Q: How does an antibody grip a helical surface where greasy leucines lie among charged and polar side chains? The target is a Vibrio type III secretion needle protein co-chaperone of the EscE/YscE/SsaE family, and the binder is an antibody Fv.

Target: MATITELEDRLKADNHGQYKHELEALLELHILALSTRLKQGCEPDIYQRSQVQLDACLASKRVISTLWQRYHKASEQLFTAKS

Starting Fv: VH: EVQLVESGGGLVQPGGSLRLSCATSGFTFSLYFLSWVRQPPGKALEWLGFILNKFFGDTTEYSASVKGRFSISRDNSQSILYLQMNTLRAEDSATYYCARITGIETRGFYWGQGTSVTVSS VL: DIVMTQSPSSLAVSAGEKVTMSCKSSQSLFDSDYQKNGLAWYQQKPGQSPKLLIYWASNRDSGVPDRFTGSGSGTDFTLTINGVQAEDLAVYYCKQNDLPSTFGGGTKLELK

The predicted pose of the binder on its target:
Amino acid sequence: MATITELEDRLKADNHGQYKHELEALLELHILALSTRLKQGCEPDIYQRSQVQLDACLASKRVISTLWQRYHKASEQLFTAKS
Amino acid sequence: EVQLVESGGGLVQPGGSLRLSCATSGFTFSLYFLSWVRQPPGKALEWLGFILNKFFGDTTEYSASVKGRFSISRDNSQSILYLQMNTLRAEDSATYYCARITGIETRGFYWGQGTSVTVSS
Amino acid sequence: DIVMTQSPSSLAVSAGEKVTMSCKSSQSLFDSDYQKNGLAWYQQKPGQSPKLLIYWASNRDSGVPDRFTGSGSGTDFTLTINGVQAEDLAVYYCKQNDLPSTFGGGTKLELK
Repeated sequence: MATITELEDRLKADNHGQYKHELEALLELHILALSTRLKQGCEPDIYQRSQVQLDACLASKRVISTLWQRYHKASEQLFTAKS
Repeated sequence: EVQLVESGGGLVQPGGSLRLSCATSGFTFSLYFLSWVRQPPGKALEWLGFILNKFFGDTTEYSASVKGRFSISRDNSQSILYLQMNTLRAEDSATYYCARITGIETRGFYWGQGTSVTVSS
Repeated sequence: DIVMTQSPSSLAVSAGEKVTMSCKSSQSLFDSDYQKNGLAWYQQKPGQSPKLLIYWASNRDSGVPDRFTGSGSGTDFTLTINGVQAEDLAVYYCKQNDLPSTFGGGTKLELK
């Protein structure tokens, strides 16, 4: 598991979004499985843990998308301003 | 390159058994969910079941049409998905596809080319 | 299981025409966490395995021509081909994205 500093460095270096897309795919698979478990029903302690994990996966996708956009959108704005 | 190659199909009599294999490459197999889908000749695609990844204990689920007769397993060390088919019936005659589930937001299924199963007297 | 119903079962059109086909689900496919509909469209050409065209009801997969457009929400979805070409001869399937996933019966596109 990458630290937050290592994650930020990898996202900065991810010029074409391949690393971002791989992380999103893994998170999406977890979200799919967790949401299925919650819809089908489970024991209360499993339900609570699964909901926390689902919320964490959704938040993680948001953070990854936001960081990637900040690192690469700012660079795009710089190139556009030179004209 | 993502590849999924099914094998093990053939002719089998009703009541018989058959084991299909799906050899995979080009991705980290143990992290992905996988599925089997079949298509009878000239008919629509039918989802059969799925197997989750190691973080979910490789848990399986099956469609009502095959539950109790078919079982899905995976060998994460060899990157092979299996379908064990028991108590075969004529209506099980189809092309059988394995598929990698890539999540709702990215790409849906990546499909193999299929292997044919014919159940006939 | 969520039942997916496609119509029509077949269409015959001339090259260059606009084609619209329908997919209806027995339950809403709207995902409240993603704020999107979990519906995919697949193209299956004769003798080939299915190929993903559209995911999340309206997003084209990489390499899919602009003439393919997915639309709709809730229980009613549409695939439109604007300017059908000869290579578009196929059966088109919709699929809902829950676990377990289910498919529609298909719409066969034929060119005159």

A: It has to cover the nonpolar patches while leaving polar groups a partner or access to water. All structures and binding outcomes here are computed predictions, not measurements. Numbering runs sequentially along each chain, not by an antibody scheme.

Q: Is heavy-chain Glu105Phe + light-chain Gly38Ala worth synthesizing for tighter binding?

A: No, it is predicted to bind worse. Heavy-chain Glu105 makes a backbone hydrogen bond to target Glu28, while light-chain Gly38 has no steady contact. The variant cannot be placed reliably, so the cause is unclear. The starting design remains the baseline.

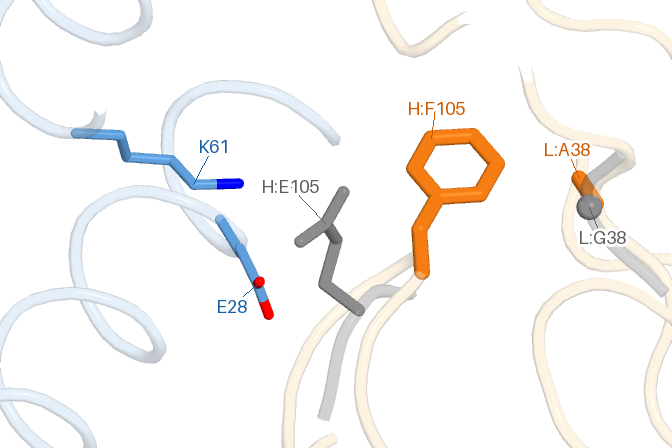
Heavy-chain Glu105Phe + light-chain Gly38Ala overlaid on the earlier pose, with old side chains gray, new ones orange, and target Glu28 and Lys61 blue. The close-ups each come from a single predicted structure, whose polar contacts are dashed; only those that persist from model to model count as bonds in the text.

Q: Is heavy-chain Ile101Leu + light-chain Tyr34Gln bad news for binding?

A: Yes, predicted binding suffers. Heavy-chain Ile101 grazes target Leu29 and Leu32, and light-chain Tyr34 brushes target Glu28, Ile31, Leu58 and Lys61. Their shapes may matter despite such light contact, but the variant gives no dependable structure to check.

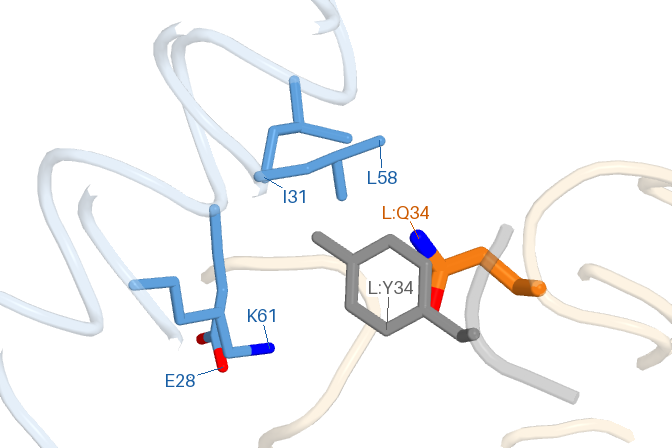
Light-chain Tyr34Gln near target Glu28, Ile31, Leu58 and Lys61.

Q: Would heavy-chain Leu31Tyr + Gly103Pro hold the target more firmly?

A: Yes, more firmly in the model, and this becomes the baseline. In CDR-H1, Tyr31 rests against target Leu26, which leucine hardly reaches. In CDR-H3, Pro103 turns glycine's faint contact into packing against target Ala25, Glu28 and Leu29. Heavy-chain Thr28 also gains a hydrogen bond to target Glu22. Both mutations add surface, and proline may stiffen its loop, but their contributions cannot be separated.

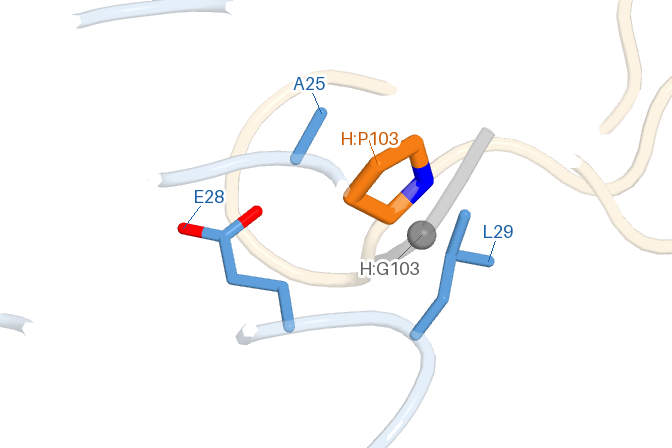
Heavy-chain Gly103Pro beside target Ala25, Glu28 and Leu29.

Q: Is heavy-chain Phe33Trp + Ile101Val expected to enhance or reduce affinity?

A: It is expected to reduce it sharply. Heavy-chain Phe33 lies against target Leu29 and Ala33, with heavy-chain Ile101 near the same leucine. Enlarging one while shrinking the other may spoil the fit, though no trustworthy pose emerges.

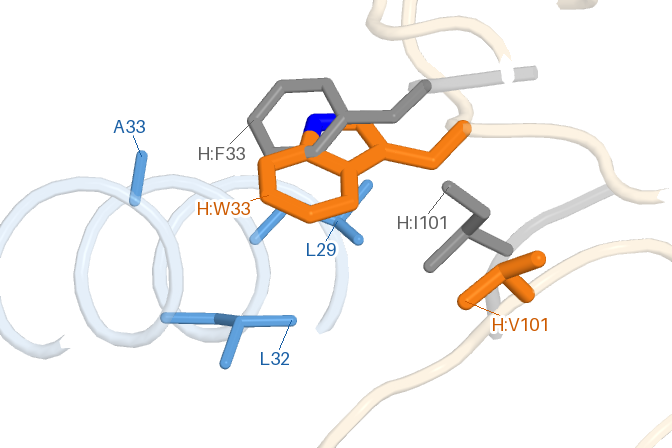
Heavy-chain Phe33Trp + Ile101Val with target Leu29, Leu32 and Ala33.

Q: Is heavy-chain Ile101Tyr + light-chain Leu99Ile likely to hurt the interaction?

A: Yes, the predicted damage is large. Light-chain Leu99, in CDR-L3, sits against target Leu32 and Thr36. Isoleucine branches closer to the backbone and may fit there poorly, while tyrosine may crowd heavy-chain position 101. The complex is too uncertain to confirm either idea.

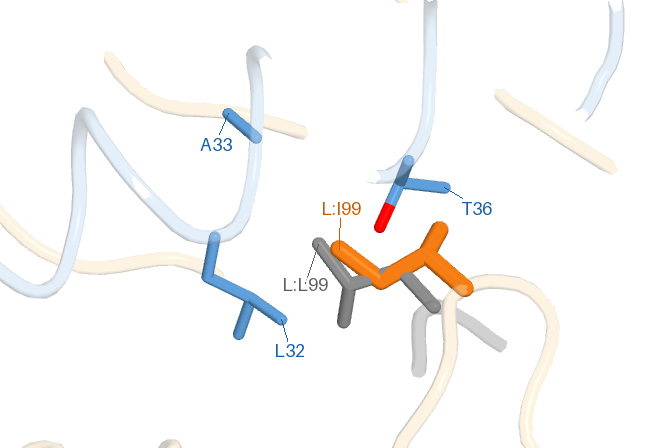
Light-chain Leu99Ile beside target Leu32, Ala33 and Thr36.

Q: Does heavy-chain Phe33Pro + light-chain Asp33Gly lose affinity?

A: Yes, much of the predicted affinity is lost, and no convincing pose remains. Proline removes the aromatic ring covering target Leu29 and Ala33, and glycine removes the side chain touching target Leu58. Both could also change loop shape.

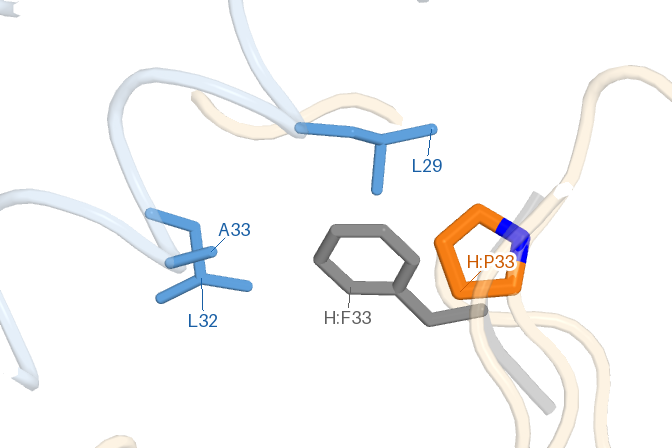
Heavy-chain Phe33Pro overlaid on the earlier pose near target Leu29, Leu32 and Ala33.

Q: Is light-chain Asp33Asn + Asn97Ser worth making for a tighter grip?

A: Yes, likely so: predicted binding improves, and both mutations join the baseline. Asn33, in CDR-L1, keeps the contact with target Leu58 and adds a hydrogen bond to target Ser35. A neutral amide may suit these leucine-rich surroundings better than a carboxylate. Light-chain position 97 only skims target Leu32 either way, and light-chain Tyr34 loses a hydrogen bond to target Lys61.

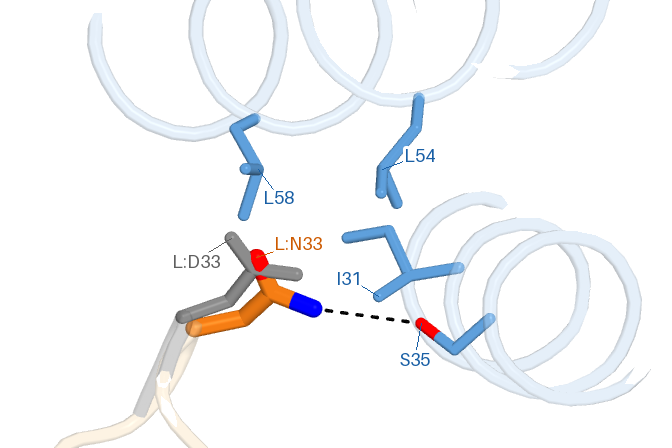
Light-chain Asp33Asn among target Ile31, Ser35, Leu54 and Leu58.

Q: Does heavy-chain Thr28Asp + light-chain Leu99Tyr spell trouble?

A: Yes, modelled binding suffers badly. Aspartate replaces a hydrogen-bond partner of target Glu22 with a like charge, and tyrosine may be too bulky against target Leu32 and Thr36. Both are inferences, since the variant's placement is unresolved.

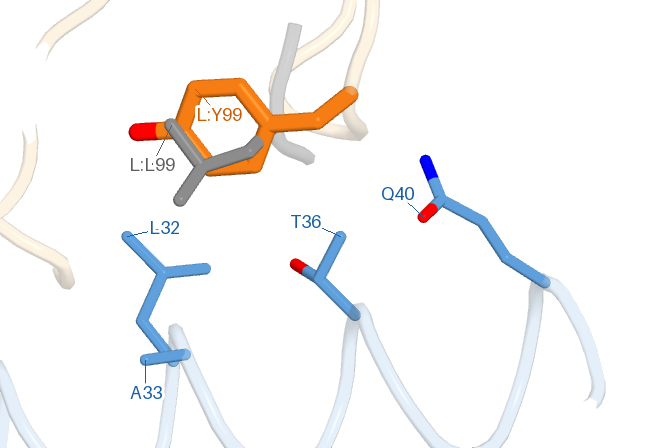
Light-chain Leu99Tyr with target Leu32, Ala33, Thr36 and Gln40.

Q: With heavy-chain Tyr31Leu + Asn53Leu, would the binder hold on more firmly?

A: No, far less firmly by prediction, and without a credible pose. This step removes the ring lying against target Glu22 and Leu26. It also makes heavy-chain position 53 nonpolar, where asparagine only grazes target Leu26 and His30. Either could be responsible.

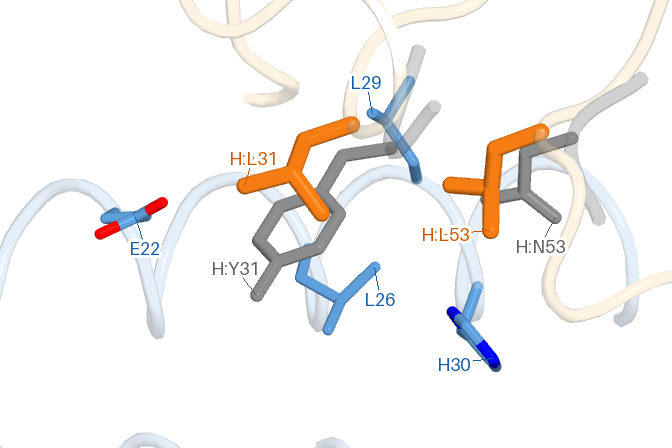
Heavy-chain Tyr31Leu + Asn53Leu overlaid on the earlier pose near target Glu22, Leu26, Leu29 and His30.

Q: Should heavy-chain Tyr32Val + light-chain Leu99Thr raise or lower affinity?

A: It is expected to lower it greatly. Heavy-chain Tyr32 covers target Leu29, and light-chain Leu99 covers target Leu32 and Thr36. Shorter, beta-branched replacements plausibly fall short of those leucines, although the new contacts cannot be modelled reliably.

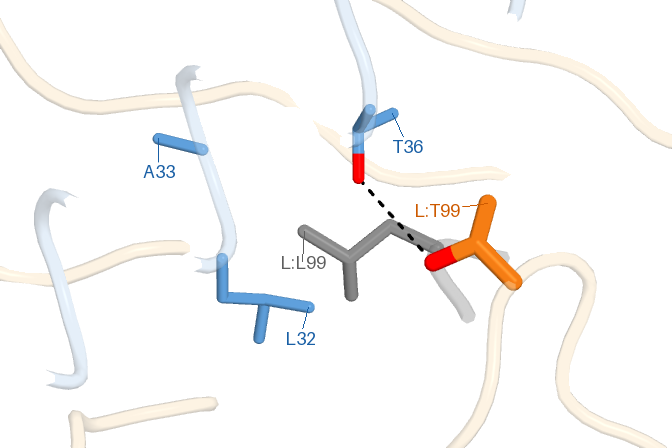
Light-chain Leu99Thr near target Leu32, Ala33 and Thr36.

Q: Is heavy-chain Phe33His + light-chain Tyr34His likely to harm the interaction?

A: No, it is predicted to help, and the pair enters the baseline. Heavy-chain His33 gives up contact with target Ala33 but stays against target Leu29 and hydrogen-bonds to its backbone. Light-chain His34 trades contact with target Ile31 for packing and a hydrogen bond with target Glu28. Histidine may suit both spots as a flat ring that also offers polar nitrogens.

Elsewhere, heavy-chain Leu52 meets target Ala33 and heavy-chain Glu61 hydrogen-bonds to target Gln40, while heavy-chain Thr28 and Tyr31 let go of target Glu22.

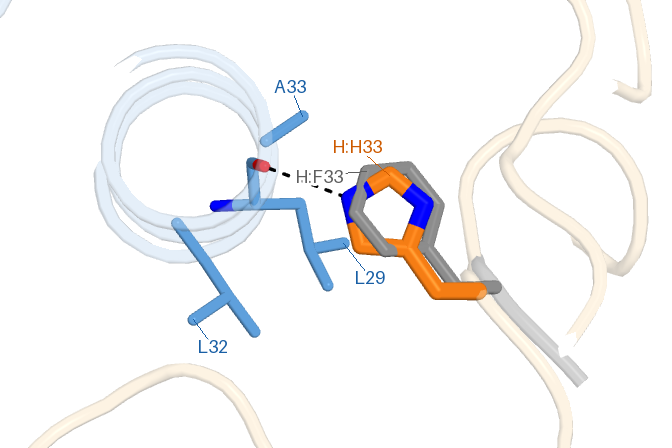
Heavy-chain Phe33His beside target Leu29, Leu32 and Ala33.

Q: Does heavy-chain Pro103Phe + Arg107Met cost affinity?

A: Yes, the computed loss is large. Phenylalanine reaches target Leu32 but abandons proline's seat on target Ala25, Glu28 and Leu29, suggesting that a compact residue fits better. Heavy-chain position 107 has no steady contact before or after, though losing its charge could matter indirectly.

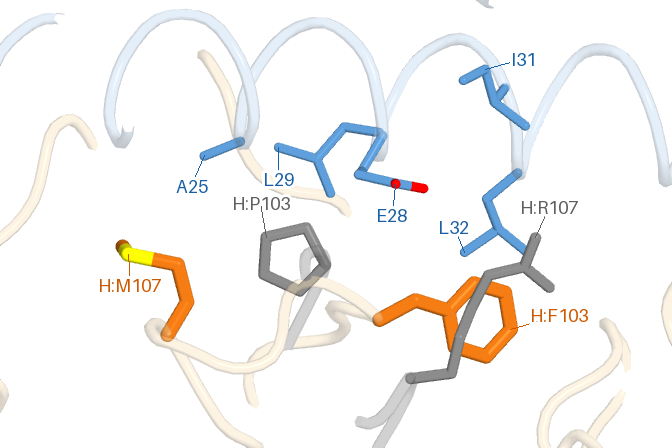
Heavy-chain Pro103Phe + Arg107Met with target Ala25, Glu28, Leu29, Ile31 and Leu32.

Q: Would heavy-chain His33Asn + Arg107Lys merit synthesis as a tighter binder?

A: No, it is predicted to bind far worse and finds no well-defined pose. Asparagine can form hydrogen bonds but may not reproduce histidine's reach and ring packing at target Leu29. Lysine keeps the charge at heavy-chain position 107, yet may share the blame.

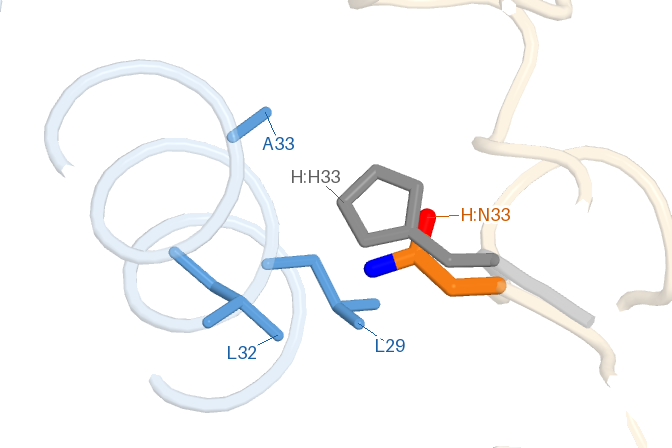
Heavy-chain His33Asn overlaid on the earlier pose near target Leu29, Leu32 and Ala33.

Q: Is heavy-chain Tyr31Leu + Phe56Ile bad news?

A: Yes, predicted binding falls steeply. In CDR-H2, Phe56 spans target His30, Ala33 and Leu34, whereas isoleucine keeps only the alanine. Heavy-chain Leu31 still meets target Leu26, and heavy-chain Ile104 gains contact with target Glu28. Lost aromatic coverage is a plausible cause, but this step isolates neither ring.

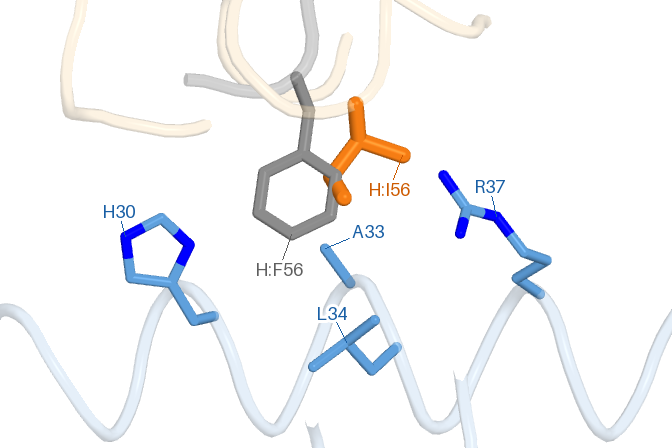
Heavy-chain Phe56Ile near target His30, Ala33, Leu34 and Arg37.

Q: Would heavy-chain Ile104Ser + light-chain Pro100Tyr give a firmer hold?

A: Yes, the modelled hold is firmer, making this the baseline. Light-chain Tyr100 lies across target Thr36 and Gln40, where proline only brushes the glutamine, so the larger ring appears to extend the interface. Heavy-chain Ser104 drops a marginal contact with target Glu28, which now forms a salt bridge with heavy-chain Arg107, perhaps because serine leaves room. Light-chain Asp98 gains a hydrogen bond to target Thr36, while heavy-chain Glu61 loses its bond to target Gln40.

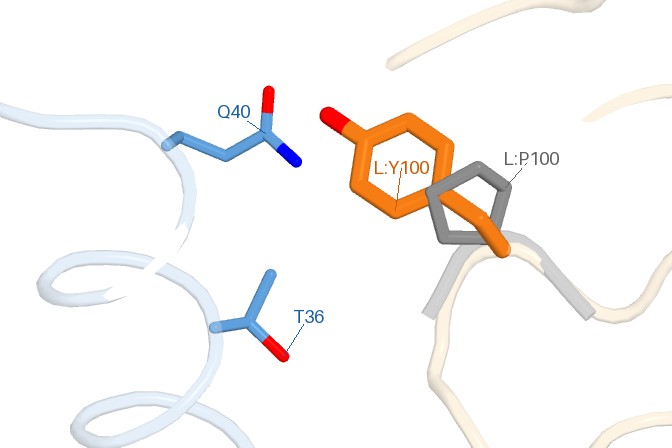
Light-chain Pro100Tyr beside target Thr36 and Gln40.

Q: Is heavy-chain His33Phe + light-chain Tyr100Pro expected to strengthen or weaken binding?

A: It is expected to weaken it greatly. Phenylalanine regains target Ala33 but cannot hydrogen-bond to the backbone of target Leu29. Proline scarcely reaches target Gln40, and light-chain Asp98 loses its bond to target Thr36. A restored hydrogen bond between heavy-chain Thr28 and target Glu22 apparently does not compensate.

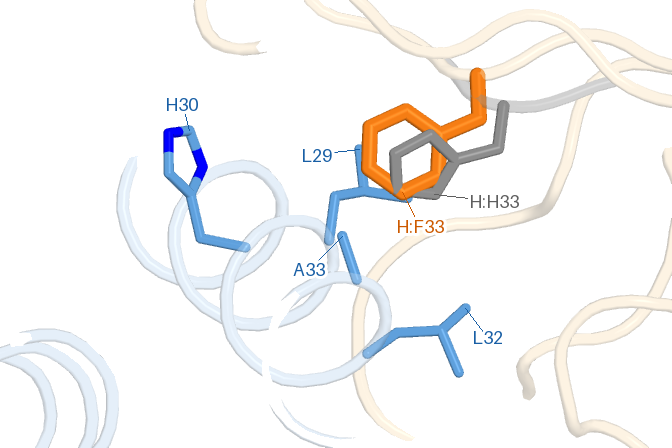
Heavy-chain His33Phe with target Leu29, His30, Leu32 and Ala33.

Q: Is heavy-chain His33Phe + light-chain Tyr100Leu likely to hurt?

A: Yes, severely, according to the prediction. Leucine keeps contact with target Gln40 but not Thr36, phenylalanine again forfeits the backbone hydrogen bond, and heavy-chain Phe55 comes away from target Leu26. Histidine and tyrosine leave together, as in the previous step, so their separate worth is unknown.

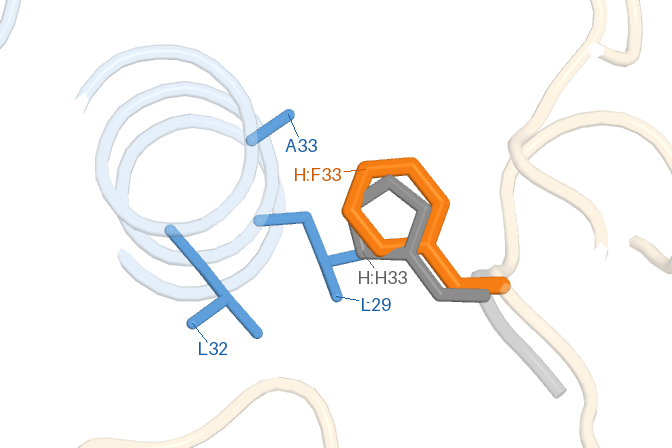
Heavy-chain His33Phe near target Leu29, Leu32 and Ala33.

Q: Which design comes out best overall?

A: The one carrying heavy-chain Leu31Tyr + Phe33His + Gly103Pro + Ile104Ser and light-chain Asp33Asn + Tyr34His + Asn97Ser + Pro100Tyr. It is predicted to bind far better than the start, with moderate confidence in the modelled interface.

Final Fv: VH: EVQLVESGGGLVQPGGSLRLSCATSGFTFSYYHLSWVRQPPGKALEWLGFILNKFFGDTTEYSASVKGRFSISRDNSQSILYLQMNTLRAEDSATYYCARITPSETRGFYWGQGTSVTVSS VL: DIVMTQSPSSLAVSAGEKVTMSCKSSQSLFDSNHQKNGLAWYQQKPGQSPKLLIYWASNRDSGVPDRFTGSGSGTDFTLTINGVQAEDLAVYYCKQSDLYSTFGGGTKLELK

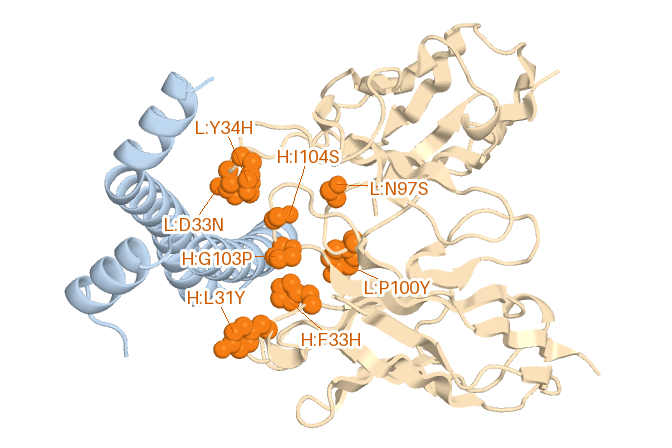
The whole final complex, with the target pale blue, the binder pale orange, and side chains that differ from the start as orange spheres.

Q: What does this target want from a binder?

A: The predictions favor rings along its helix: heavy-chain Tyr31 and Phe55 on target Leu26, heavy-chain Tyr32, His33 and compact Pro103 around target Leu29, and heavy-chain Phe56 across target His30, Ala33, Leu34 and Arg37. Light-chain Leu99 covers target Leu32 and Thr36, light-chain Tyr100 extends to target Gln40, and neutral light-chain Asn33 meets target Leu58.

They also favor well-placed polar partners: heavy-chain His33 for the backbone of target Leu29, light-chain His34 and heavy-chain Arg107 for target Glu28, and light-chain Asp98 for target Thr36 and Lys39.

They disfavor variants that replace light-chain Leu99 or heavy-chain Ile101, strip away the contacting rings, or put tryptophan at heavy-chain position 33 or phenylalanine at 103. Because every mutation comes paired with another, these preferences are firmer for the combinations than for any single residue.